# A nanobody against a DprA winged helix domain

The nanobody covered a surface made of helices and neighbouring strands, where charged side chains lay among hydrophobic ones, on a DprA winged helix domain-containing protein from Oceanospirillales. Every structure and every change in binding described here was predicted, not measured.

Target sequence: MPHPILELLSEERAMSGPELLVHFPRIQRPAIERDLEQLIALGRVIHCREQTQGVTISTFRLPEGSRRQRSIFDLC

Starting nanobody: EVQLVESGGGLVQAGGSLRLSCAASGFTISTYSGYWYRQAPGKEREWVAAITSDGVTNYADSVKGRFTISRDNSKNTVYLQMNSLKPEDTAVYYCNVIRLSLWGPDEDYWGQGTQVTVSS

Co-folded model of the target and the binder:
Amino acid sequence: MPHPILELLSEERAMSGPELLVHFPRIQRPAIERDLEQLIALGRVIHCREQTQGVTISTFRLPEGSRRQRSIFDLC
Amino acid sequence: EVQLVESGGGLVQAGGSLRLSCAASGFTISTYSGYWYRQAPGKEREWVAAITSDGVTNYADSVKGRFTISRDNSKNTVYLQMNSLKPEDTAVYYCNVIRLSLWGPDEDYWGQGTQVTVSS
């Protein structure tokens, strides 16, 4: 079974942390954060760090096809 | 004062080994993921290796089987063991530690970099 985080994310549109968390009960949120950390490290989720006016904003999306290991933080 | 300091870089012959260290001070890395990146002259920075706070690891294809990322939370340090070095590994290596904050900005720290030069 795919991880629920992977079912929510898309290749095209990055999702913010708060947007992702509203899909899960409050009691599950620490586990979701831990699982997201692992999925990012494994290259299954792209962690987009975008700077706007000196603030780094994080969003999350699926890697495009065969590109999952090219840059796990910097492709966005 | 928060600081990440890389050490262990240097000049080494092809086929040789180096061990990089990334020591944190002013904060505790136990809840952070650790990452190594490298940047060669005239090229974009590239990801090399990752380790989660609980020890799950991953590697770029170009270094799999040769490099090993590790961490020692009691020493507040992330390591990169580099074996079977090639001239193509020549770069400045950067340590990055990050803790996700899904309700706000991530806590994201970078070291100054350490030069690795592999001679043929």

Numbering runs sequentially along each chain rather than following an antibody scheme. At the start, the binder's CDR1 and CDR2 faced the target helix around Glu37, while CDR3 reached from the helices to the strands. Each variant was made from, and compared with, the best design so far, called the working design.

## p.Ser33Lys

The p.Ser33Lys mutation lowered predicted affinity. The binder's Ser33, in CDR1, had hydrogen-bonded to target Glu37, and with lysine the complex could not be modelled reliably. Although its charge complements glutamate, lysine may have been too long for the site.

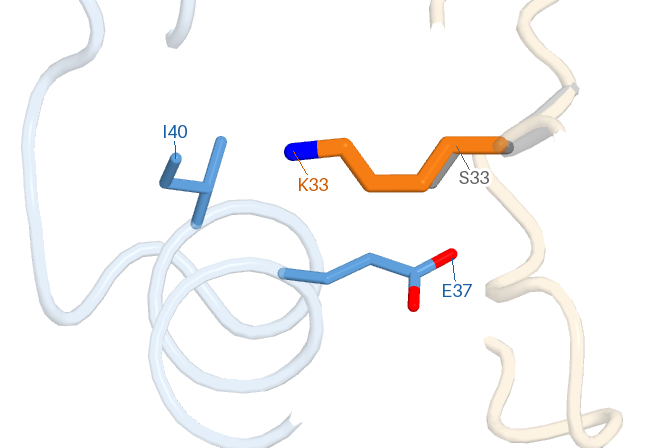
p.Ser33Lys laid onto the earlier pose near target Glu37 and Ile40, with the old side chain gray, the new one orange and target residues blue. In every panel, a dashed line is a polar contact in that particular model; the description keeps to bonds found in a majority of the models.

## p.Ser101Ala + p.Asp106Tyr

With p.Ser101Ala + p.Asp106Tyr, affinity was predicted to increase. In CDR3, neither serine nor alanine at 101 made lasting contact. Asp106 had hydrogen-bonded to target His47 and Ser58; tyrosine instead lay against His47, Arg49, Thr56 and Ile57 and formed a backbone-to-backbone hydrogen bond with Thr56. A broad ring plausibly suited these strands, though its contribution was not isolated. This variant became the working design.

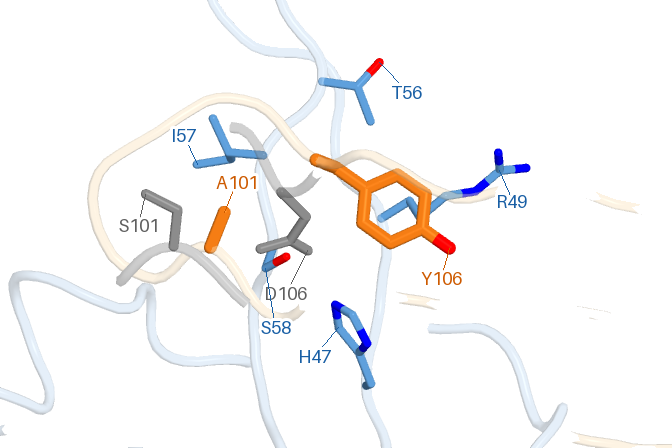
p.Ser101Ala + p.Asp106Tyr, with target His47, Arg49, Thr56, Ile57 and Ser58.

## p.Asn58Trp + p.Leu100Phe

The p.Asn58Trp + p.Leu100Phe variant was predicted to bind far more weakly than the working design. The binder's Asn58, in CDR2, had hydrogen-bonded to the backbone of target Ala41 and Leu42, while Leu100, in CDR3, had nestled against Leu36, Glu37, Ile40, His47 and Phe60. No dependable binding geometry emerged. Either large ring could have crowded the interface.

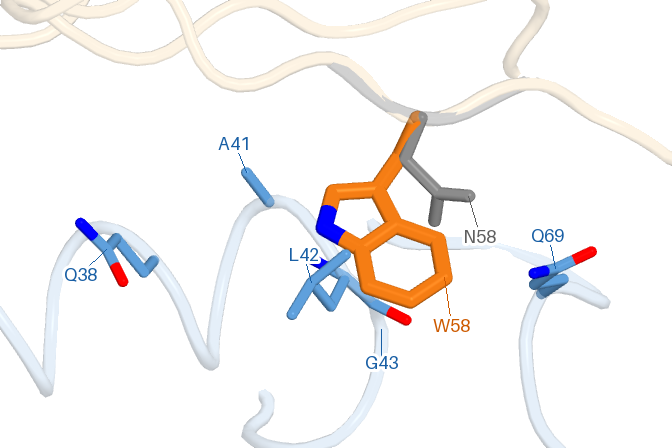
p.Asn58Trp laid onto the earlier pose, with target Gln38, Ala41, Leu42, Gly43 and Gln69.

## p.Ser53Tyr

The p.Ser53Tyr mutation sharply lowered predicted affinity. Ser53, in CDR2, had held target Glu37 through both backbone and side-chain hydrogen bonds, and the variant's placement was uncertain. Tyrosine carries its hydroxyl much farther out, probably too far to replace serine's.

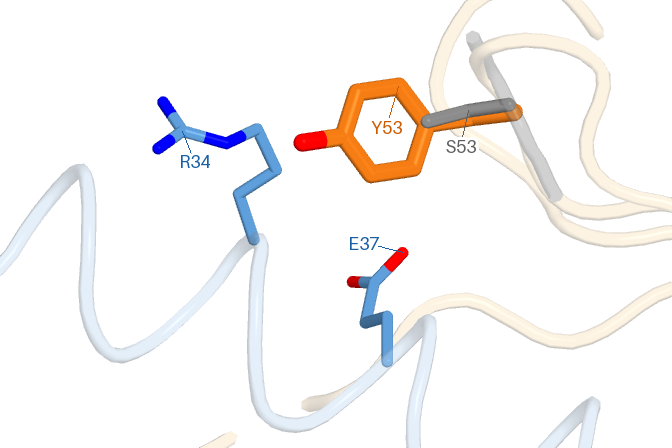
p.Ser53Tyr, with target Arg34 and Glu37.

## p.Ile98Arg

With p.Ile98Arg, affinity was expected to rise. Ile98, in CDR3, had only grazed target His47. Arginine hydrogen-bonded to the backbone of target Phe73 and rested against Leu75, suggesting that its length and hydrogen-bond donors suited the target's C-terminal end. Binder Trp47 also gained contact with Phe73, although binder Tyr35 left target Ile72 and binder Leu100 left His47. The mutation was carried forward.

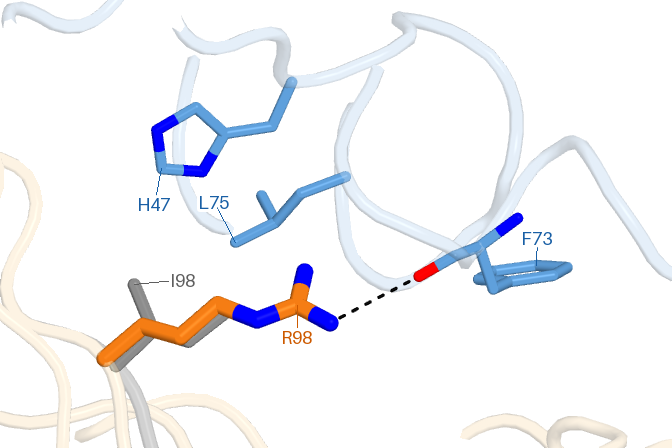
p.Ile98Arg, with target His47, Phe73 and Leu75.

## p.Ser33Asn

For p.Ser33Asn, modelled binding was far weaker than the working design's. The complex no longer settled into a credible arrangement. Asparagine can donate hydrogen bonds, as serine did to target Glu37, so its failure alongside lysine's suggested that size mattered here.

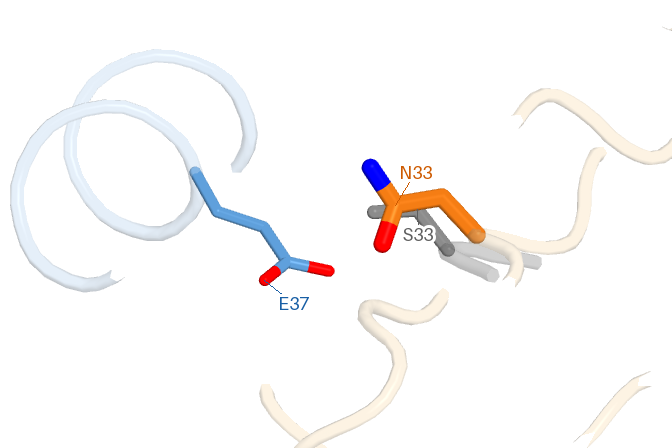
p.Ser33Asn, with target Glu37.

## p.Thr52Asn

The p.Thr52Asn mutation cut predicted affinity steeply. Thr52, in CDR2, had sat against target Glu37 and Gln38, whereas asparagine touched Ala41 instead. Binder Ala50 lost Ala41, and binder Val56 lost Gln38 and Leu42. Threonine's compact, branched shape probably helped seat the whole loop on this helix.

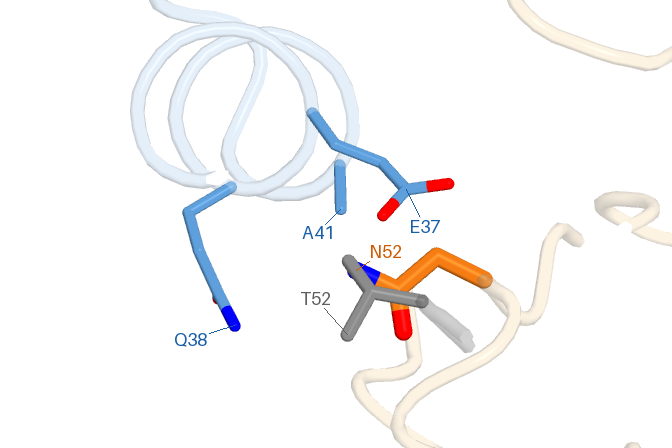
p.Thr52Asn, with target Glu37, Gln38 and Ala41.

## p.Arg99Asn

With p.Arg99Asn, affinity was predicted to improve. Arg99, in CDR3, had no persistent target contact, and asparagine only brushed target His47. Binder Leu100 gained a backbone hydrogen bond to target Ser58 but lost Phe60, and binder Asn58 lost its bond to the Leu42 backbone. These exchanges did not clearly explain the gain, which may have come through loop shape. This became the working design.

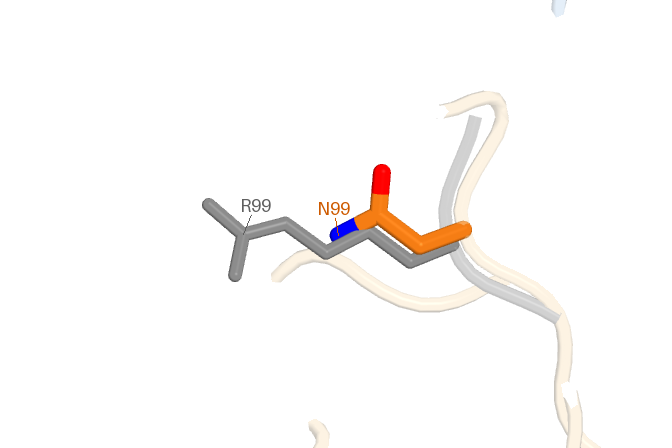
p.Arg99Asn, with no target residue close enough to draw.

## p.Ser33Asn in the Asn99 background

Assessed on the updated working design, p.Ser33Asn again gave far weaker predicted binding. Serine's hydrogen bond to target Glu37 once more gave way to an unreliable model, so the change in CDR3 had not made asparagine acceptable in CDR1.

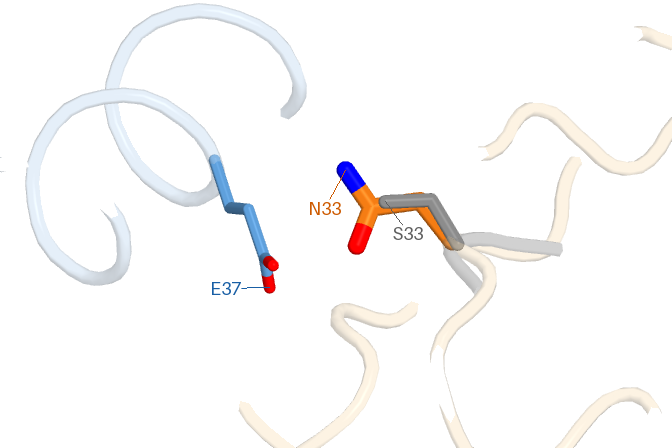
p.Ser33Asn in this background, with target Glu37.

## p.Tyr106Ser + p.Glu107Asp

Together, p.Tyr106Ser + p.Glu107Asp greatly lowered predicted affinity. Serine kept the backbone bond to target Thr56 and hydrogen-bonded to Ser58, but lacked the ring's packing on His47 and Arg49. Binder position 107 made no stable contact either way. Binder Asp108 gained a salt bridge to target Arg49, while binder Tyr37 and Arg98 lost their bonds to the Phe73 backbone. Losing the ring was a plausible cause, but the mutations were not separated.

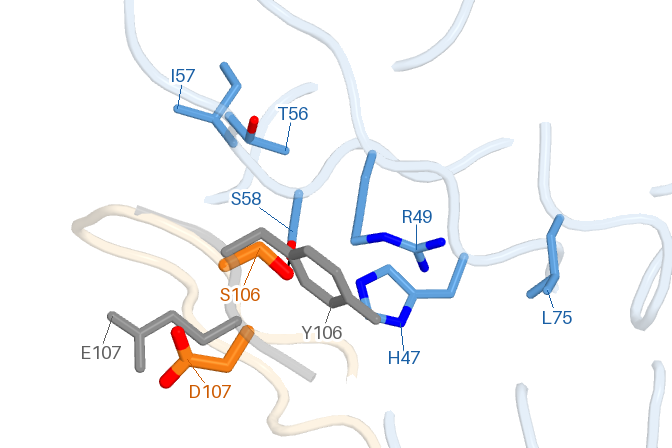
p.Tyr106Ser + p.Glu107Asp, with target His47, Arg49, Thr56, Ile57, Ser58 and Leu75.

## p.Leu102Tyr

With p.Leu102Tyr, affinity was expected to fall a long way. Leu102, in CDR3, had filled a patch formed by target Gly17, Leu21, Glu33, Leu36 and Phe60. Tyrosine lost Gly17 and Leu21, and binder Tyr37 and Arg98 again released the Phe73 backbone. The larger, flat ring may have fitted poorly enough to shift the binder.

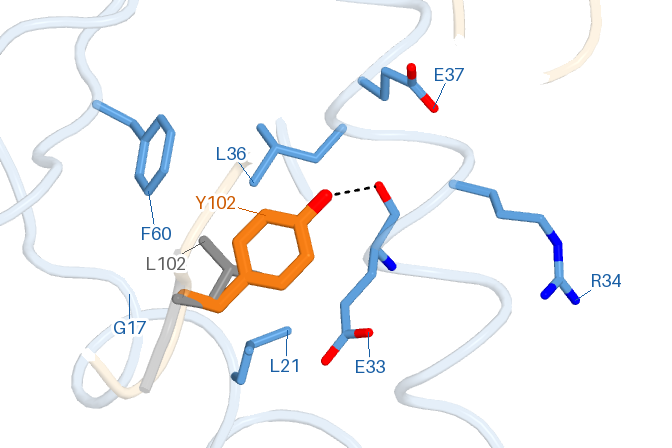
p.Leu102Tyr, with target Gly17, Leu21, Glu33, Leu36 and Phe60 among the residues drawn.

## p.Asn58Asp

The p.Asn58Asp variant's computed binding was far weaker than the working design's. Aspartate kept contact with target Leu42 and formed salt bridges with Arg68 and Arg70, but lost the hydrogen bond to the Ala41 backbone, presumably because it cannot donate one. Binder Tyr37, Trp47 and Arg98 all lost their hold on target Phe73. The new charge pairs apparently did not compensate.

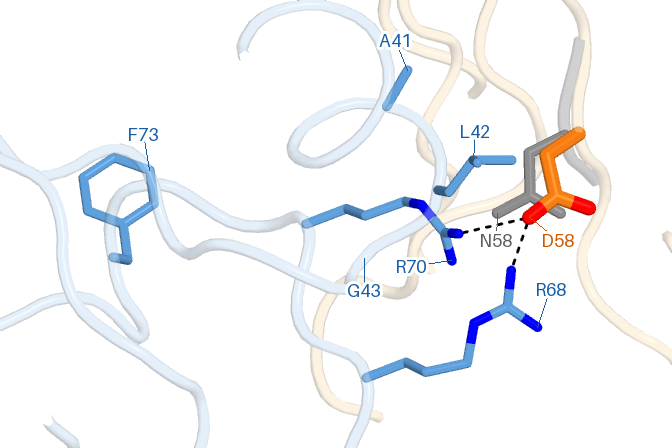
p.Asn58Asp, with target Ala41, Leu42, Gly43, Arg68, Arg70 and Phe73.

## p.Ser53Gly + p.Leu100Phe

The pair p.Ser53Gly + p.Leu100Phe lowered predicted affinity severely. Glycine kept the backbone bond to target Glu37 but had no hydroxyl to offer. Phenylalanine added packing on target Glu33, Ile40 and Phe60 while losing the backbone bond to Ser58. Either lost hydrogen bond could have outweighed the broader packing.

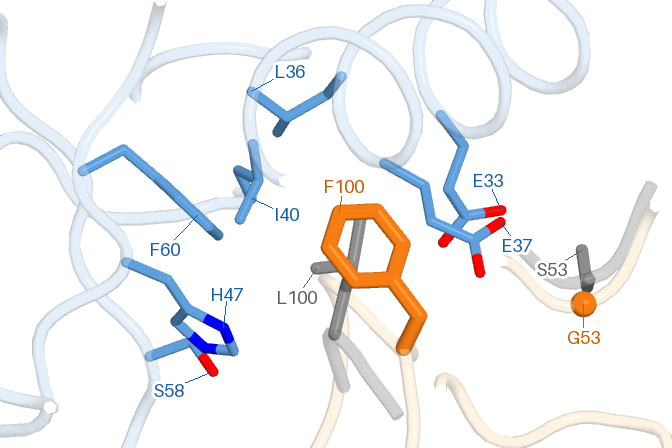
p.Ser53Gly + p.Leu100Phe, with target Glu33, Leu36, Glu37, Ile40, His47, Ser58 and Phe60.

## p.Tyr32Phe

With p.Tyr32Phe, affinity was predicted to decrease. Both rings at this CDR1 position only skimmed target Glu37, and binder Leu100 and Trp103 even gained contact with target Glu33 and Arg29, respectively. The contacts did not account for the decline.

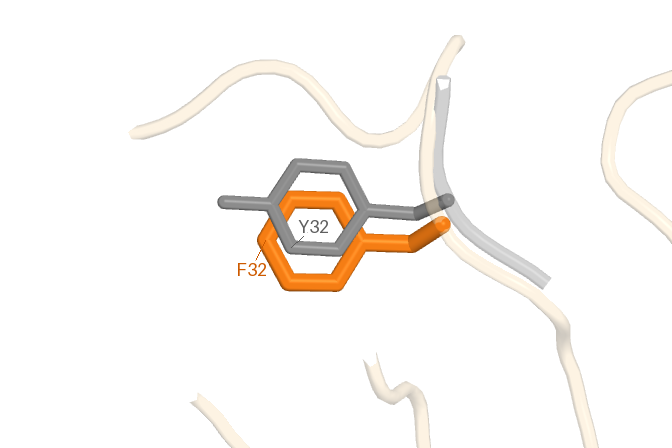
p.Tyr32Phe, with no target residue near enough to draw.

## p.Leu102Gln

For p.Leu102Gln, predicted binding was far below the working design's. Glutamine made no sustained contact with the patch leucine had filled, probably because its polar amide suited target Leu21, Leu36 and Phe60 poorly. Neighbouring CDR3 contacts rearranged, and the hydrogen bonds from binder Asp54 to target Gln38 and from binder Arg98 to Phe73 disappeared.

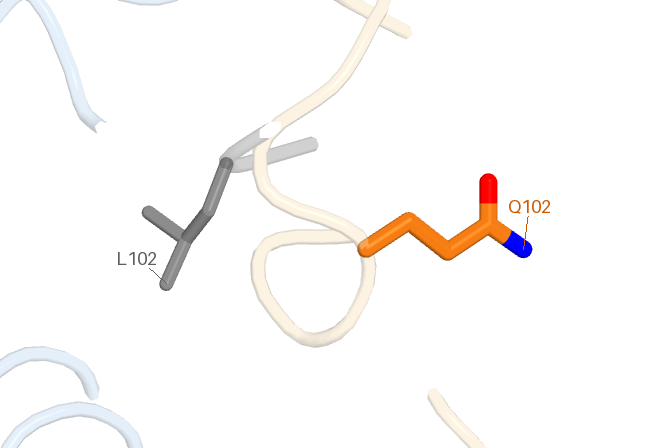
p.Leu102Gln, with the old binder laid onto the new pose and no target residue close enough to draw.

## p.Val56Tyr + p.Tyr106Ser

Combining p.Val56Tyr + p.Tyr106Ser lowered predicted affinity. In CDR2, tyrosine covered target Gln38 and Leu42 as valine had. Ser106 hydrogen-bonded to target Arg49 and Ser58 and kept the Thr56 backbone bond, but did not reach His47. Binder Asp54 lost its bond to Gln38, and binder Leu102 left Leu36. Extra polar contacts at 106 were not enough, though neither mutation could be blamed alone.

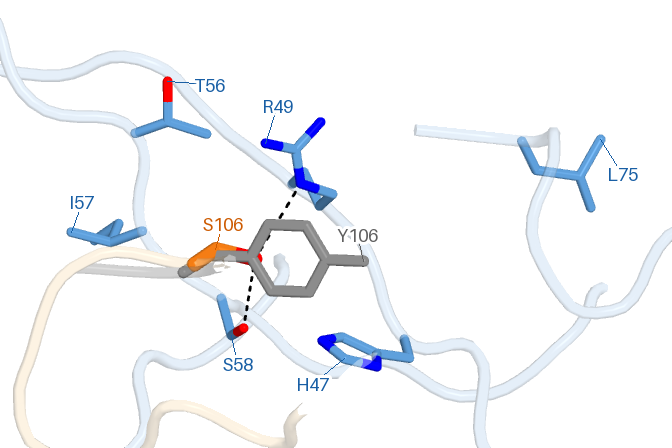
p.Tyr106Ser, with target His47, Arg49, Thr56, Ile57, Ser58 and Leu75.

## p.Tyr106Val

With p.Tyr106Val, affinity was expected to drop. Valine retained packing on target Arg49 and Thr56, and the Thr56 backbone bond, but lost His47 and Ile57. Binder Leu100 lost its bond to target Ser58, and binder Arg98 left Leu75 and approached the like-charged Arg49. This single mutation supported the inference that tyrosine's breadth mattered.

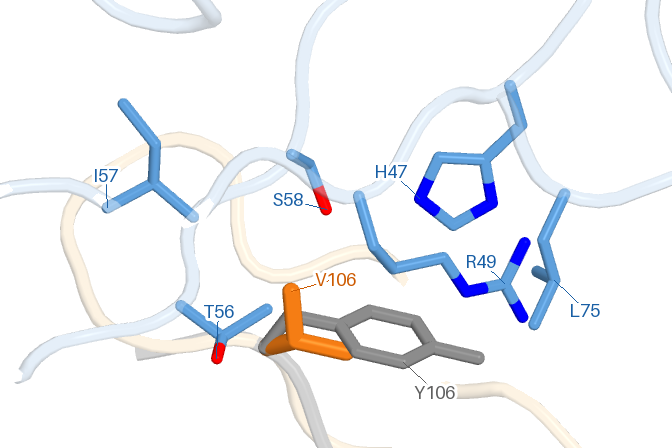
p.Tyr106Val, with target His47, Arg49, Thr56, Ile57, Ser58 and Leu75.

## p.Pro105Tyr

The p.Pro105Tyr variant was predicted to bind more weakly than the working design. Pro105, in CDR3, had lightly touched target Thr56. Tyrosine packed against Val55, but binder Arg98 lost both Phe73 and Leu75. Proline's rigidity may have helped shape the loop.

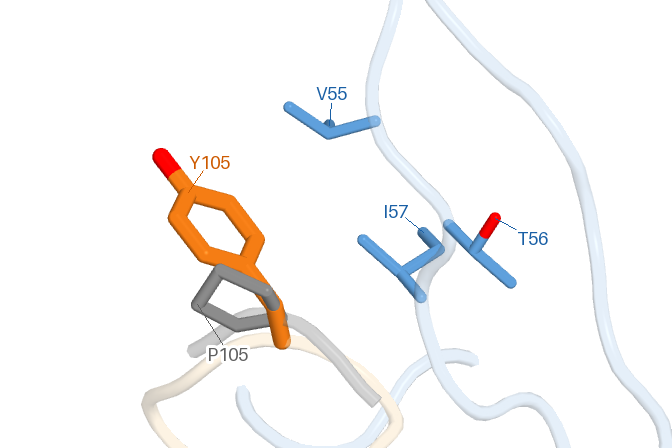
p.Pro105Tyr, with target Val55, Thr56 and Ile57.

## The resulting design

The best design carried p.Ile98Arg + p.Arg99Asn + p.Ser101Ala + p.Asp106Tyr, all in CDR3. It was predicted to bind far better than the starting nanobody, with moderate confidence in the modelled interface.

Final nanobody: EVQLVESGGGLVQAGGSLRLSCAASGFTISTYSGYWYRQAPGKEREWVAAITSDGVTNYADSVKGRFTISRDNSKNTVYLQMNSLKPEDTAVYYCNVRNLALWGPYEDYWGQGTQVTVSS

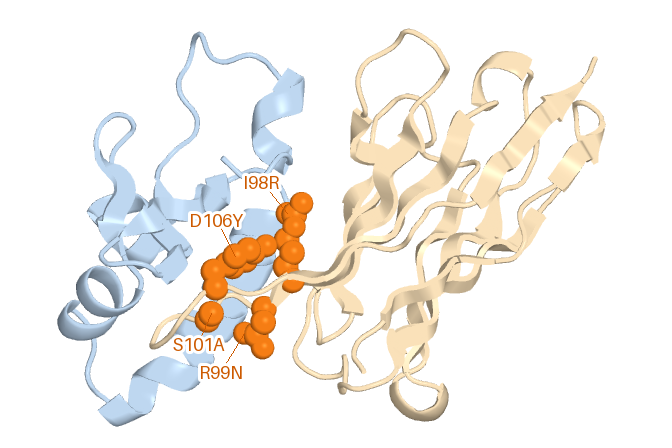
The whole final complex, with the target pale blue, the binder pale orange and side chains that differ from the start as orange spheres.

## What this target wants from a binder

Along the target helix from Glu37 to Leu42, the predictions favored compact polar side chains: binder Ser33 and Ser53 bonding to Glu37, Thr52 against Glu37 and Gln38, and Asn58 donating to the Ala41 backbone. Larger residues at 33, 52 or 53, and a negative charge at 58, were disfavored.

In CDR3, they favored aliphatic Leu102 in the patch around target Leu21, Leu36 and Phe60, where both tyrosine and glutamine fared badly. Leu100 also appeared worth keeping, although phenylalanine was never tried there alone. The target's strands favored a broad ring at binder position 106, with backbone pairing to Thr56, over a small side chain. Target Phe73 and Leu75 favored a long hydrogen-bond donor such as binder Arg98.

The predictions also favored Tyr32, Asn99 and Pro105 in the binder, despite their marginal contacts. New salt bridges or wider packing did not ensure better predicted binding, and several variants that gained them gave up hydrogen bonds to the target's backbone.